Side-chain edits to an antibody Fv modelled against a DUF4440 protein

The target was a DUF4440 domain-containing protein from Amycolatopsis, and its sequence may represent only one domain. The binder was an antibody Fv with a heavy chain (HC) and a light chain (LC). Nothing was measured experimentally: all structures and binding effects are computational predictions.

Target sequence: METFEELLARWRDADAGGDTEALAPLLADGFRGDGPAGRVLGKAGWPGRVPAGAFRWTRLQVTPSVGVATGHRDGVACTVVAERRDGRWLVVNVQRGS

Starting design: VH: EVQLVESGGGLVQPGGSLRLSCAASGFTSISTYSHWVRQAPGKGLEWVASIYLINGRTYYADSVKGRFTISADTSKNTAYLQMNSLRAEDTAVYYCARESSSIVPQGFVYWGQGTLVTVSS VL: DIQMTQSPSSLSASVGDRVTITCRASQSIDTALAWYQQKPGKAPKLLIYSADKLQSGVPSRFSGSRSGTDFTLTISSLQPEDFATYYCQQDYNDTSFTFGQGTKVEIK

Modelled complex:
Amino acid sequence: METFEELLARWRDADAGGDTEALAPLLADGFRGDGPAGRVLGKAGWPGRVPAGAFRWTRLQVTPSVGVATGHRDGVACTVVAERRDGRWLVVNVQRGS
Amino acid sequence: EVQLVESGGGLVQPGGSLRLSCAASGFTSISTYSHWVRQAPGKGLEWVASIYLINGRTYYADSVKGRFTISADTSKNTAYLQMNSLRAEDTAVYYCARESSSIVPQGFVYWGQGTLVTVSS
Amino acid sequence: DIQMTQSPSSLSASVGDRVTITCRASQSIDTALAWYQQKPGKAPKLLIYSADKLQSGVPSRFSGSRSGTDFTLTISSLQPEDFATYYCQQDYNDTSFTFGQGTKVEIK
């Protein structure tokens, strides 16, 4: 039902608004994301410890089961990976510097 | 129908201040950027400032940093440019522009008509 | 700061000519480039976004292409309404939105 782009829009808006309650359910259980001071954070830590930001994506690459968005968050190069699991898209990775 | 209307331009002396407004209508989303772009007489386009409407993050060209402030009141669907310490080289037509809320940026899709600012002794 | 160098600064052409305008970025910007048309006394109008995507309502005689940091706007068969000034603009990230200097296309 929901597309990768629709997941990204919800995630972009929740991230920009600092809405940790909206962010948490968008992350996969095995999520790993780059956070402040070079820390890698899991699903429990990332929404509460990463301040509100601004994603600006240049390129999307989508298959039936994997989506990759590349661009910048707050001017820093960033890659976001999502996977489709049981009919839902979930963010699995946020990586800076790619 | 999307419309952007700038106002607040005029004649001002060097060192003076002026506030521009950009009233927007027909927008349904704040998940996008509002921009100011200026054009000096007979010259090209110069990006001035941008604001991400959902969280208020702001960005400025080096030529205006510390002198200009972009802001927005999303409840009024209006963006502003406060211009202080104005110089002759700030003389230009000032356009406001907006992007769509597309997940990948699609350029400055919407433009106002422009408002003229003249900085002269 | 990302600089956009546009060439030529002006050109003269006849109706029906193929017109090519180039723009070079000072660093890699991926495909984050837009092209605008501006007629005297009017606001700019978006033609192309993401280097090669045609904006809705823009005639198909306009096209964009990319080779590395070099970007090209092509008008396949120039029409009378195409005499205008054209600008490229990078939107790679939100720290700046730099325009090229412009290319004026004049009637021969």
């Amino acid at each position: 039902m929901e597309t990768f782009e629709e997941l990204l829009a919800r995630w972009r808006d929740a991230d920009a608004g600092g809405d940790t309650e909206a962010l948490a359910p968008l992350l996969a259980d095995g999520f790993r994301g780059d956070g402040p001071a070079g820390r890698v954070l899991g699903k429990a830590g990332w929404p509460g410890r990463v301040p509100a930001g601004a994603f600006r994506w240049t390129r999307l690459q989508v298959t039936p089961s994997v989506g990759v968005a590349t661009g910048h968050r707050d001017g820093v190069a960033c890659t976001v990976v999502a996977e489709r699991r049981d009919g839902r898209w979930l963010v699995v990775n946020v990586q800076r510097g790619s | 129908e999307v419309q952007l209307v700038e106002s607040g331009g005029g004649l001002v002396q060097p060192g003076g201040s002026l506030r521009l407004s950009c009233a927007a209508s027909g927008f349904t989303s704040i998940s996008t950027y509002s921009h100011w772009v200026r054009q000096a007489p007979g010259k090209g386009l110069e990006w001035v400032a941008s604001i991400y409407l959902i969280n208020g993050r702001t960005y400025y060209a080096d030529s205006v940093k510390g002198r200009f402030t972009i802001s927005a009141d999303t409840s009024k669907n209006t963006a502003y440019l406060q211009m202080n310490s104005l110089r002759a080289e700030d003389t230009a037509v000032y356009y406001c522009a907006r992007e769509s809320s597309s997940i990948v940026p699609q350029g400055f899709v919407y433009w106002g008509q422009g408002t003229l600012v003249t900085v002269s002794s | 700061d990302i600089q956009m160098t546009q060439s030529p600064s002006s050109l003269s052409a006849s109706v029906g000519d193929r017109v090519t305008i180039t723009c070079r970025a000072s660093q890699s910007i991926d495909t984050a480039l837009a092209w605008y048309q501006q007629k005297p006394g009017k606001a700019p109008k978006l033609l192309i976004y993401s280097a090669d995507k045609l904006q809705s309502g823009v005639p198909s005689r306009f096209s964009g292409s990319r080779s590395g940091t070099d970007f090209t706007l092509t008008i396949s068969s120039l029409q009378p309404e195409d005499f205008a000034t054209y600008y490229c603009q990078q939107d790679y990230n939100d720290t700046s939105f730099t325009f090229g200097q412009g290319t004026k296309v004049e009637i021969k």

The site combined a helical face (E5 to G17), a loop running into a strand (A52 to L60), and a second loop (H72 to G75). Numbering is sequential along each chain. Binder residues carry the prefix HC or LC, and unprefixed residues belong to the target. The starting design served as the first lead.

1. In terms of binding the target, HC E99D with HC V104I was predicted to be far inferior to the current lead. Both lay in CDR-H3. The shorter aspartate kept the salt bridge to R56, while isoleucine added W57 to valine's packing on T58 and L60. LC D94 came near the like-charged D74, a possible penalty, but the contacts did not explain so large a loss.

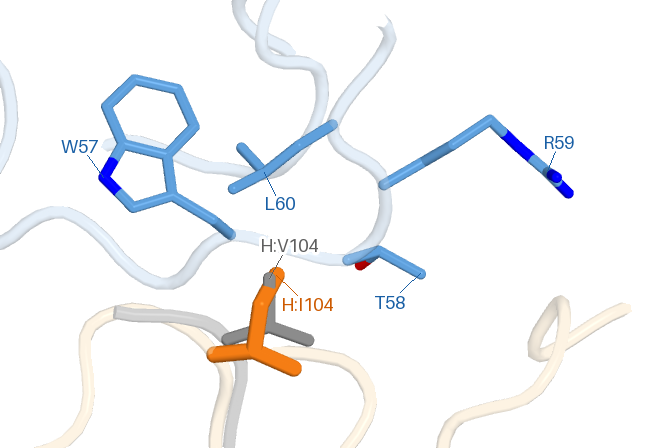
HC V104I beside W57, T58 and L60, with the old side chain gray, the new one orange and target residues blue. Only one of the repeated predictions is pictured each time, with dashes for its possible hydrogen bonds; the text goes by what most predictions agree on, which may be fewer bonds.

2. Following HC N55K and LC D94E, the modelled complex showed impaired binding. In CDR-H2, lysine still touched A16 but lost asparagine's hydrogen bond to the G53 backbone. In CDR-L3, the longer glutamate reached R56 and bonded to the backbone of D74 and G75, while placing its charge near that of D74. The lost bond and the repulsion may have outweighed these gains.

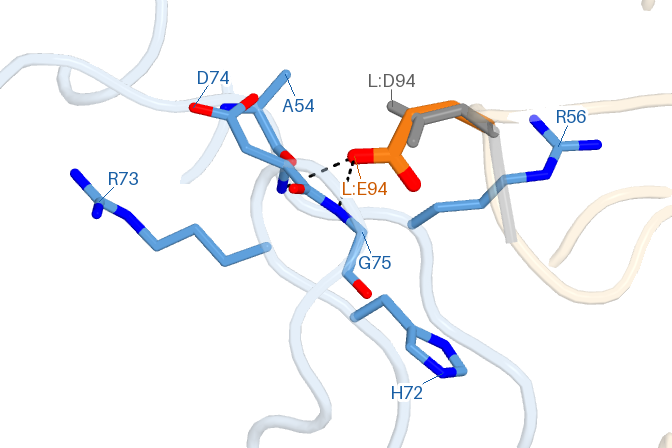
LC D94E with R56, D74 and G75.

3. The mutant with HC I103V and LC Y92L was expected to bind more avidly than the current lead. Valine in CDR-H3 retained packing on E5, L8, A9 and W57 but left R12, to which HC S102 gained a backbone hydrogen bond. Leucine in CDR-L3 kept tyrosine's packing on H72 without its backbone bond. The smaller side chains may have let the loops settle better, and both edits were carried forward.

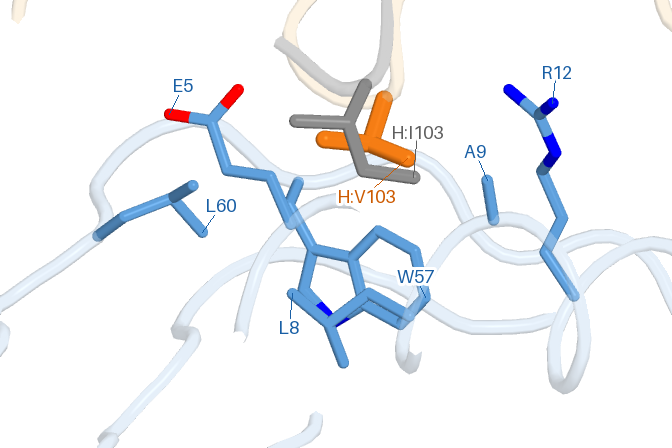
HC I103V among E5, L8, A9, R12 and W57.

4. The mutant with HC V103G and LC N93Q was predicted to underperform the current lead severely. No reliable bound arrangement emerged. Glycine removed the side chain that had lain between the helix and W57, and glutamine lengthened a CDR-L3 residue that had rested on H72 and G75. Lost nonpolar packing and a more flexible CDR-H3 were plausible causes.

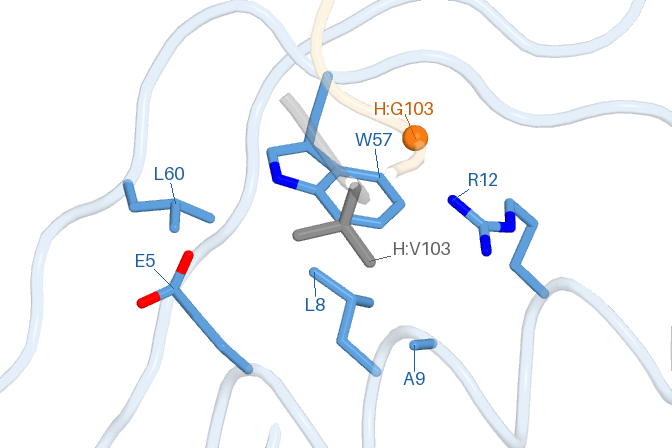
HC V103G with E5, L8, A9 and W57.

5. Computational assessment of HC N55Q with HC S101P suggested much poorer binding. Asparagine had been hydrogen-bonded to the backbone of A16 and G53; glutamine only packed against them and bonded to A52 instead. Proline in CDR-H3 preserved the backbone bond to R12, although its ring may have constrained the loop unfavorably.

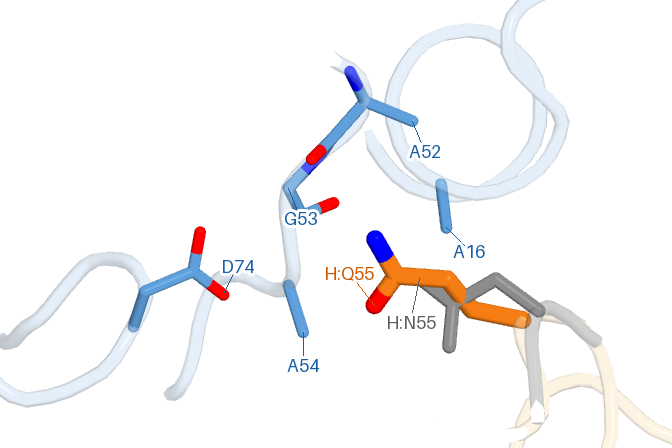
HC N55Q near A16, A52 and G53.

6. HC Y33Q with LC L92K presumably made the binder far inferior to the current lead. The model could not place this mutant with confidence. The CDR-H1 tyrosine had only grazed A54 and R56, but its ring may have supported neighboring loops. Lysine introduced a charge where leucine had offered H72 a nonpolar surface.

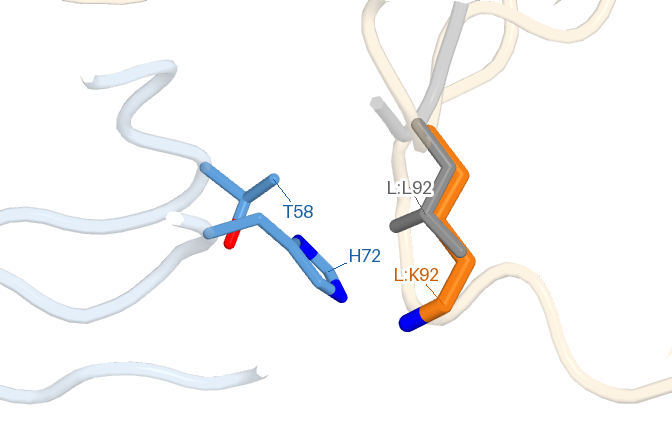
LC L92K beside T58 and H72.

7. Following HC V103A and LC D91E, predicted binding was greatly impaired. Alanine reached W57 but no longer E5, L8 or A9. Glutamate in CDR-L3 kept the salt bridge to R56 without aspartate's backbone bond. Packing of HC V104 on L60 and LC F97 on R56 also disappeared, as did the HC S101 bond to R12, suggesting a broadly loosened interface.

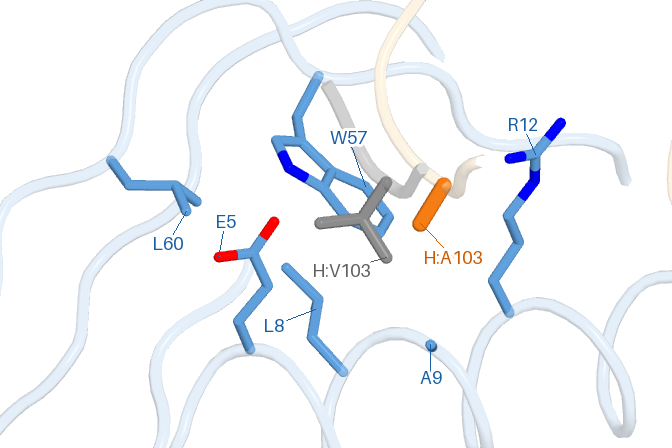
HC V103A with E5, L8, A9 and W57.

8. The mutant with HC I54K and HC P105E was expected to bind far less avidly than the current lead. Its position on the target was unresolved. Isoleucine in CDR-H2 had packed on D13 and A16, and proline in CDR-H3 on R56. Although the new charges might seem complementary to D13 and R56, nonpolar packing and proline's rigidity may have mattered more.

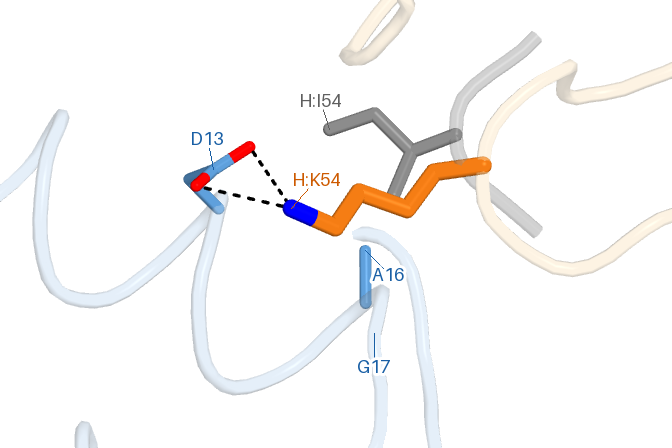
HC I54K beside D13, A16 and G17.

9. The mutant with HC S31D and HC S101K fell far short of the current lead in predicted binding. In CDR-H1, aspartate gained a salt bridge to R12 but replaced serine's hydrogen bond to D13 with an encounter between like charges. Lysine lost the backbone bond to R12 and scarcely reached it. The adjacent, opposite charges of R12 and D13 probably make this patch awkward for charged partners.

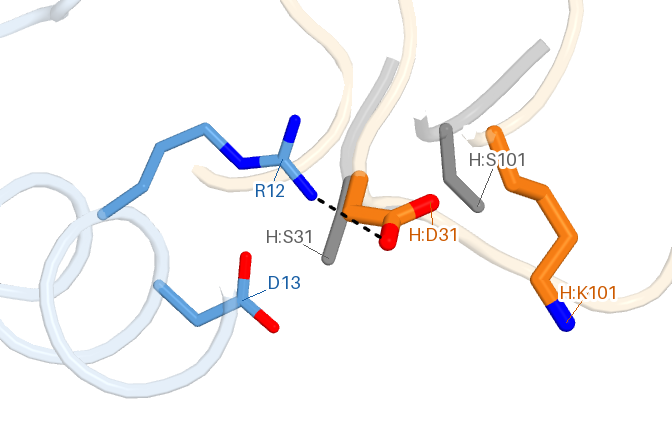
HC S31D and HC S101K with R12 and D13.

10. Modelling HC S31F with HC I54A suggested much poorer binding. Phenylalanine lay against D13 but could not replace serine's hydrogen bond. Alanine surrendered isoleucine's packing on D13 and barely reached A16, and HC N55 lost its bond to the A16 backbone. The hold on this end of the helix appeared to have weakened.

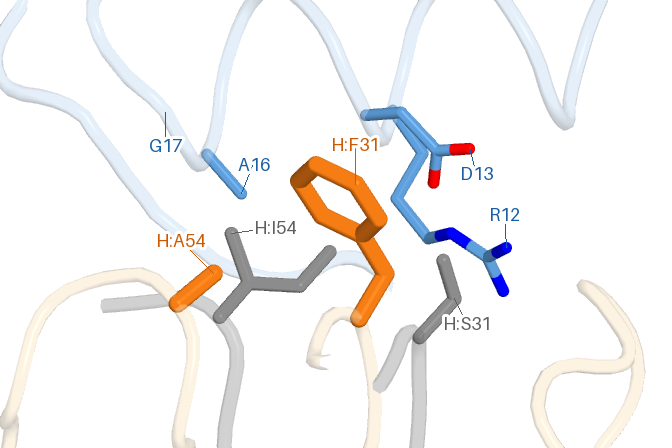
HC S31F and HC I54A near R12, D13 and A16.

11. In predicted binding, LC A32Y with LC L92N left the binder far inferior to the current lead. No dependable complex was obtained. The CDR-L1 alanine had just brushed T58, where a tyrosine ring may have been too bulky, while asparagine offered H72 less nonpolar surface than leucine had.

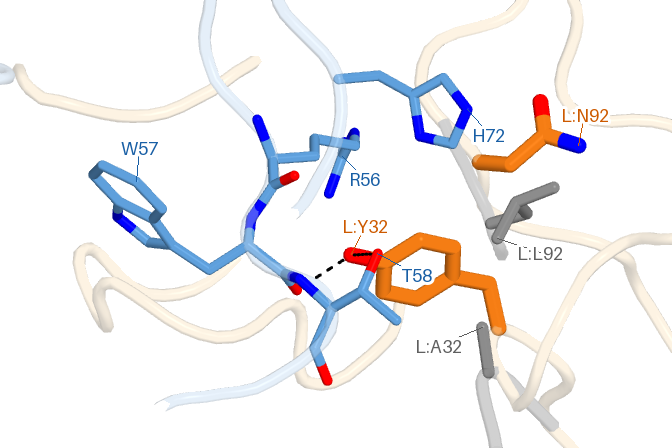
LC A32Y and LC L92N with R56, T58 and H72.

12. Following HC N55S and LC T31S, the complex showed weaker computed binding. Serine in CDR-H2 packed on A16, P51 and A52 and bonded to the A52 backbone, abandoning asparagine's bonds to A16 and G53. In CDR-L1, a marginal contact with T58 faded. LC R66 moved away from the like-charged R59, but this relief apparently did not compensate.

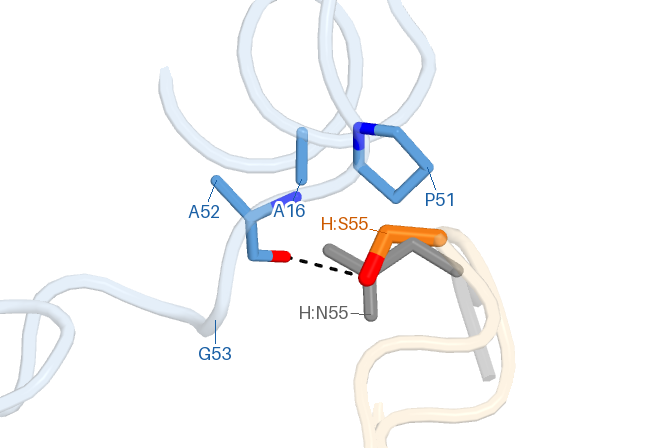
HC N55S among A16, P51, A52 and G53.

13. The mutant with HC Y59R and HC S101T was expected to bind more avidly than the current lead. In CDR-H2, tyrosine's faint contact with A54 gave way to arginine's faint contact with D74, perhaps adding some electrostatic attraction. Threonine kept the backbone bond to R12, and HC V104 packed on T58, as it had in the starting design. These modest changes did not clearly explain the gain. Both edits were carried forward.

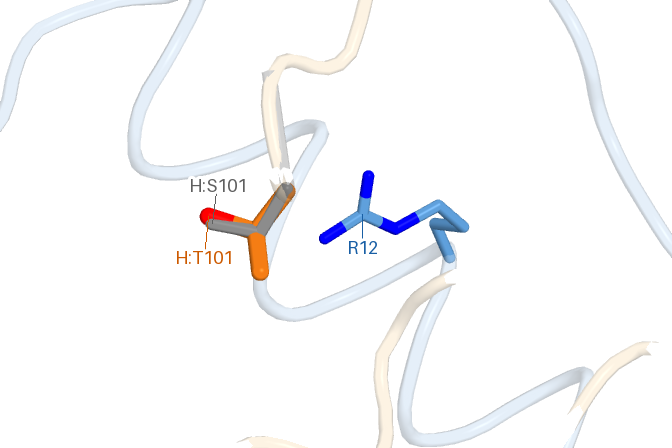
HC S101T beside R12.

14. The mutant with HC N55D and LC F97W was predicted to underperform the current lead by a wide margin. Aspartate, lacking asparagine's amide donor, lost the bonds to the A16 and G53 backbone and only skimmed A52. Tryptophan in CDR-L3 largely lost phenylalanine's packing on R56. HC V104 also left W57 and T58, so the larger ring may have displaced CDR-H3.

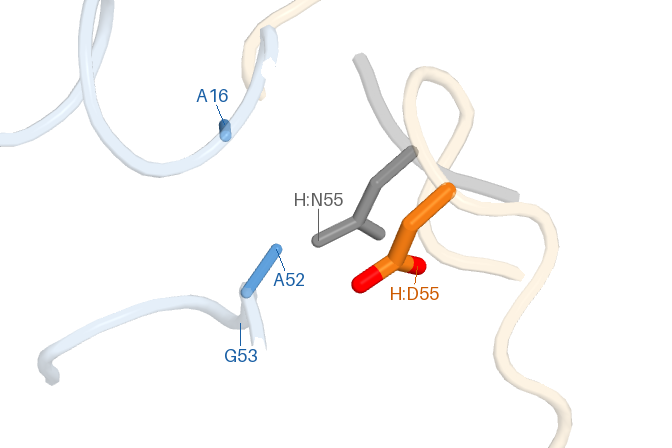
HC N55D near A16, A52 and G53.

15. Computation on HC Y33F with HC P105E suggested far poorer binding. No trustworthy binding mode was found. Phenylalanine removed only a hydroxyl from a residue at the fringe of A54 and R56, whereas glutamate again replaced the proline that had rested on R56. The same result in mutant 8 cast suspicion on HC P105E, although it was never tested alone.

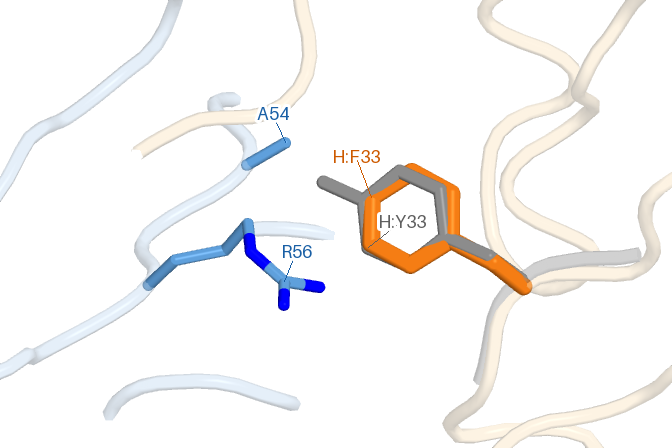
HC Y33F with A54 and R56.

16. LC L92Y with LC N93D presumably made the binder inferior to the current lead. Tyrosine packed on H72 and restored the original backbone bond, and aspartate touched H72 and G75 as asparagine had. The contacts therefore did not account for the decline, though added negative charge near the loop bearing D74 may have contributed.

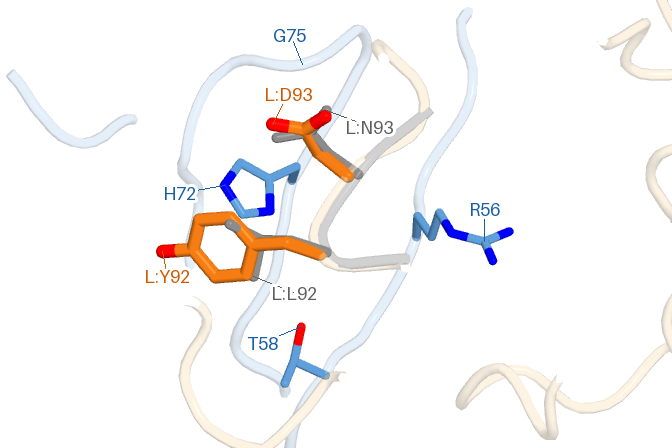
LC N93D and LC L92Y with T58, H72 and G75.

Mutant 13 was the best design overall, carrying HC Y59R, HC S101T, HC I103V and LC Y92L. It was predicted to bind better than the starting design, with a confidently modelled interface. Because edits came in pairs, their individual contributions remained unresolved.

Final design: VH: EVQLVESGGGLVQPGGSLRLSCAASGFTSISTYSHWVRQAPGKGLEWVASIYLINGRTRYADSVKGRFTISADTSKNTAYLQMNSLRAEDTAVYYCARESTSVVPQGFVYWGQGTLVTVSS VL: DIQMTQSPSSLSASVGDRVTITCRASQSIDTALAWYQQKPGKAPKLLIYSADKLQSGVPSRFSGSRSGTDFTLTISSLQPEDFATYYCQQDLNDTSFTFGQGTKVEIK

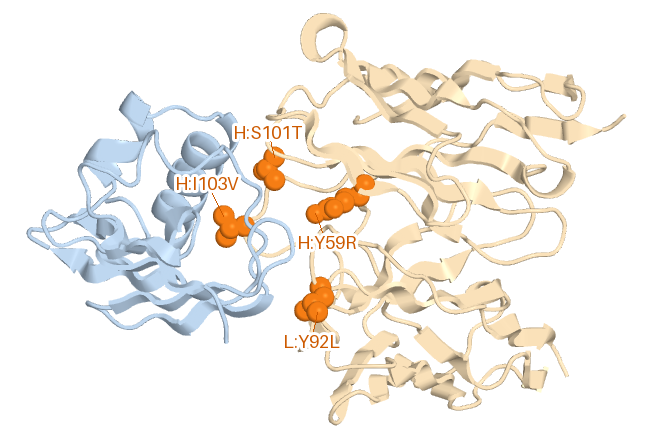
The whole final complex, with the target pale blue, the binder pale orange and side chains differing from the start as orange spheres.

For this target, the predictions favored compact nonpolar residues in CDR-H3: HC V103 against E5, L8, A9 and W57, and HC V104 against W57, T58 and L60. R56 was best met by the acids HC E99 and LC D91, with packing from HC P105 and LC F97. Salt bridges from HC R57 to D74 and from LC D30 to R59 flanked this center, while LC L92 and LC N93 covered H72. Along the helix, the favored partners were uncharged: HC S31 bonding to D13, HC T101 and HC S102 bonding through their backbone to R12, HC I54 packing on A16, and the amide of HC N55 linking the A16 and G53 backbone.

Within the limits of paired edits, the predictions argued against shrinking HC 103 below valine, replacing HC N55 or HC Y33, or resizing the partners of R56. They also disfavored putting charges at the packing positions HC 54, HC 105 and LC 92, or acids beside D13 and D74.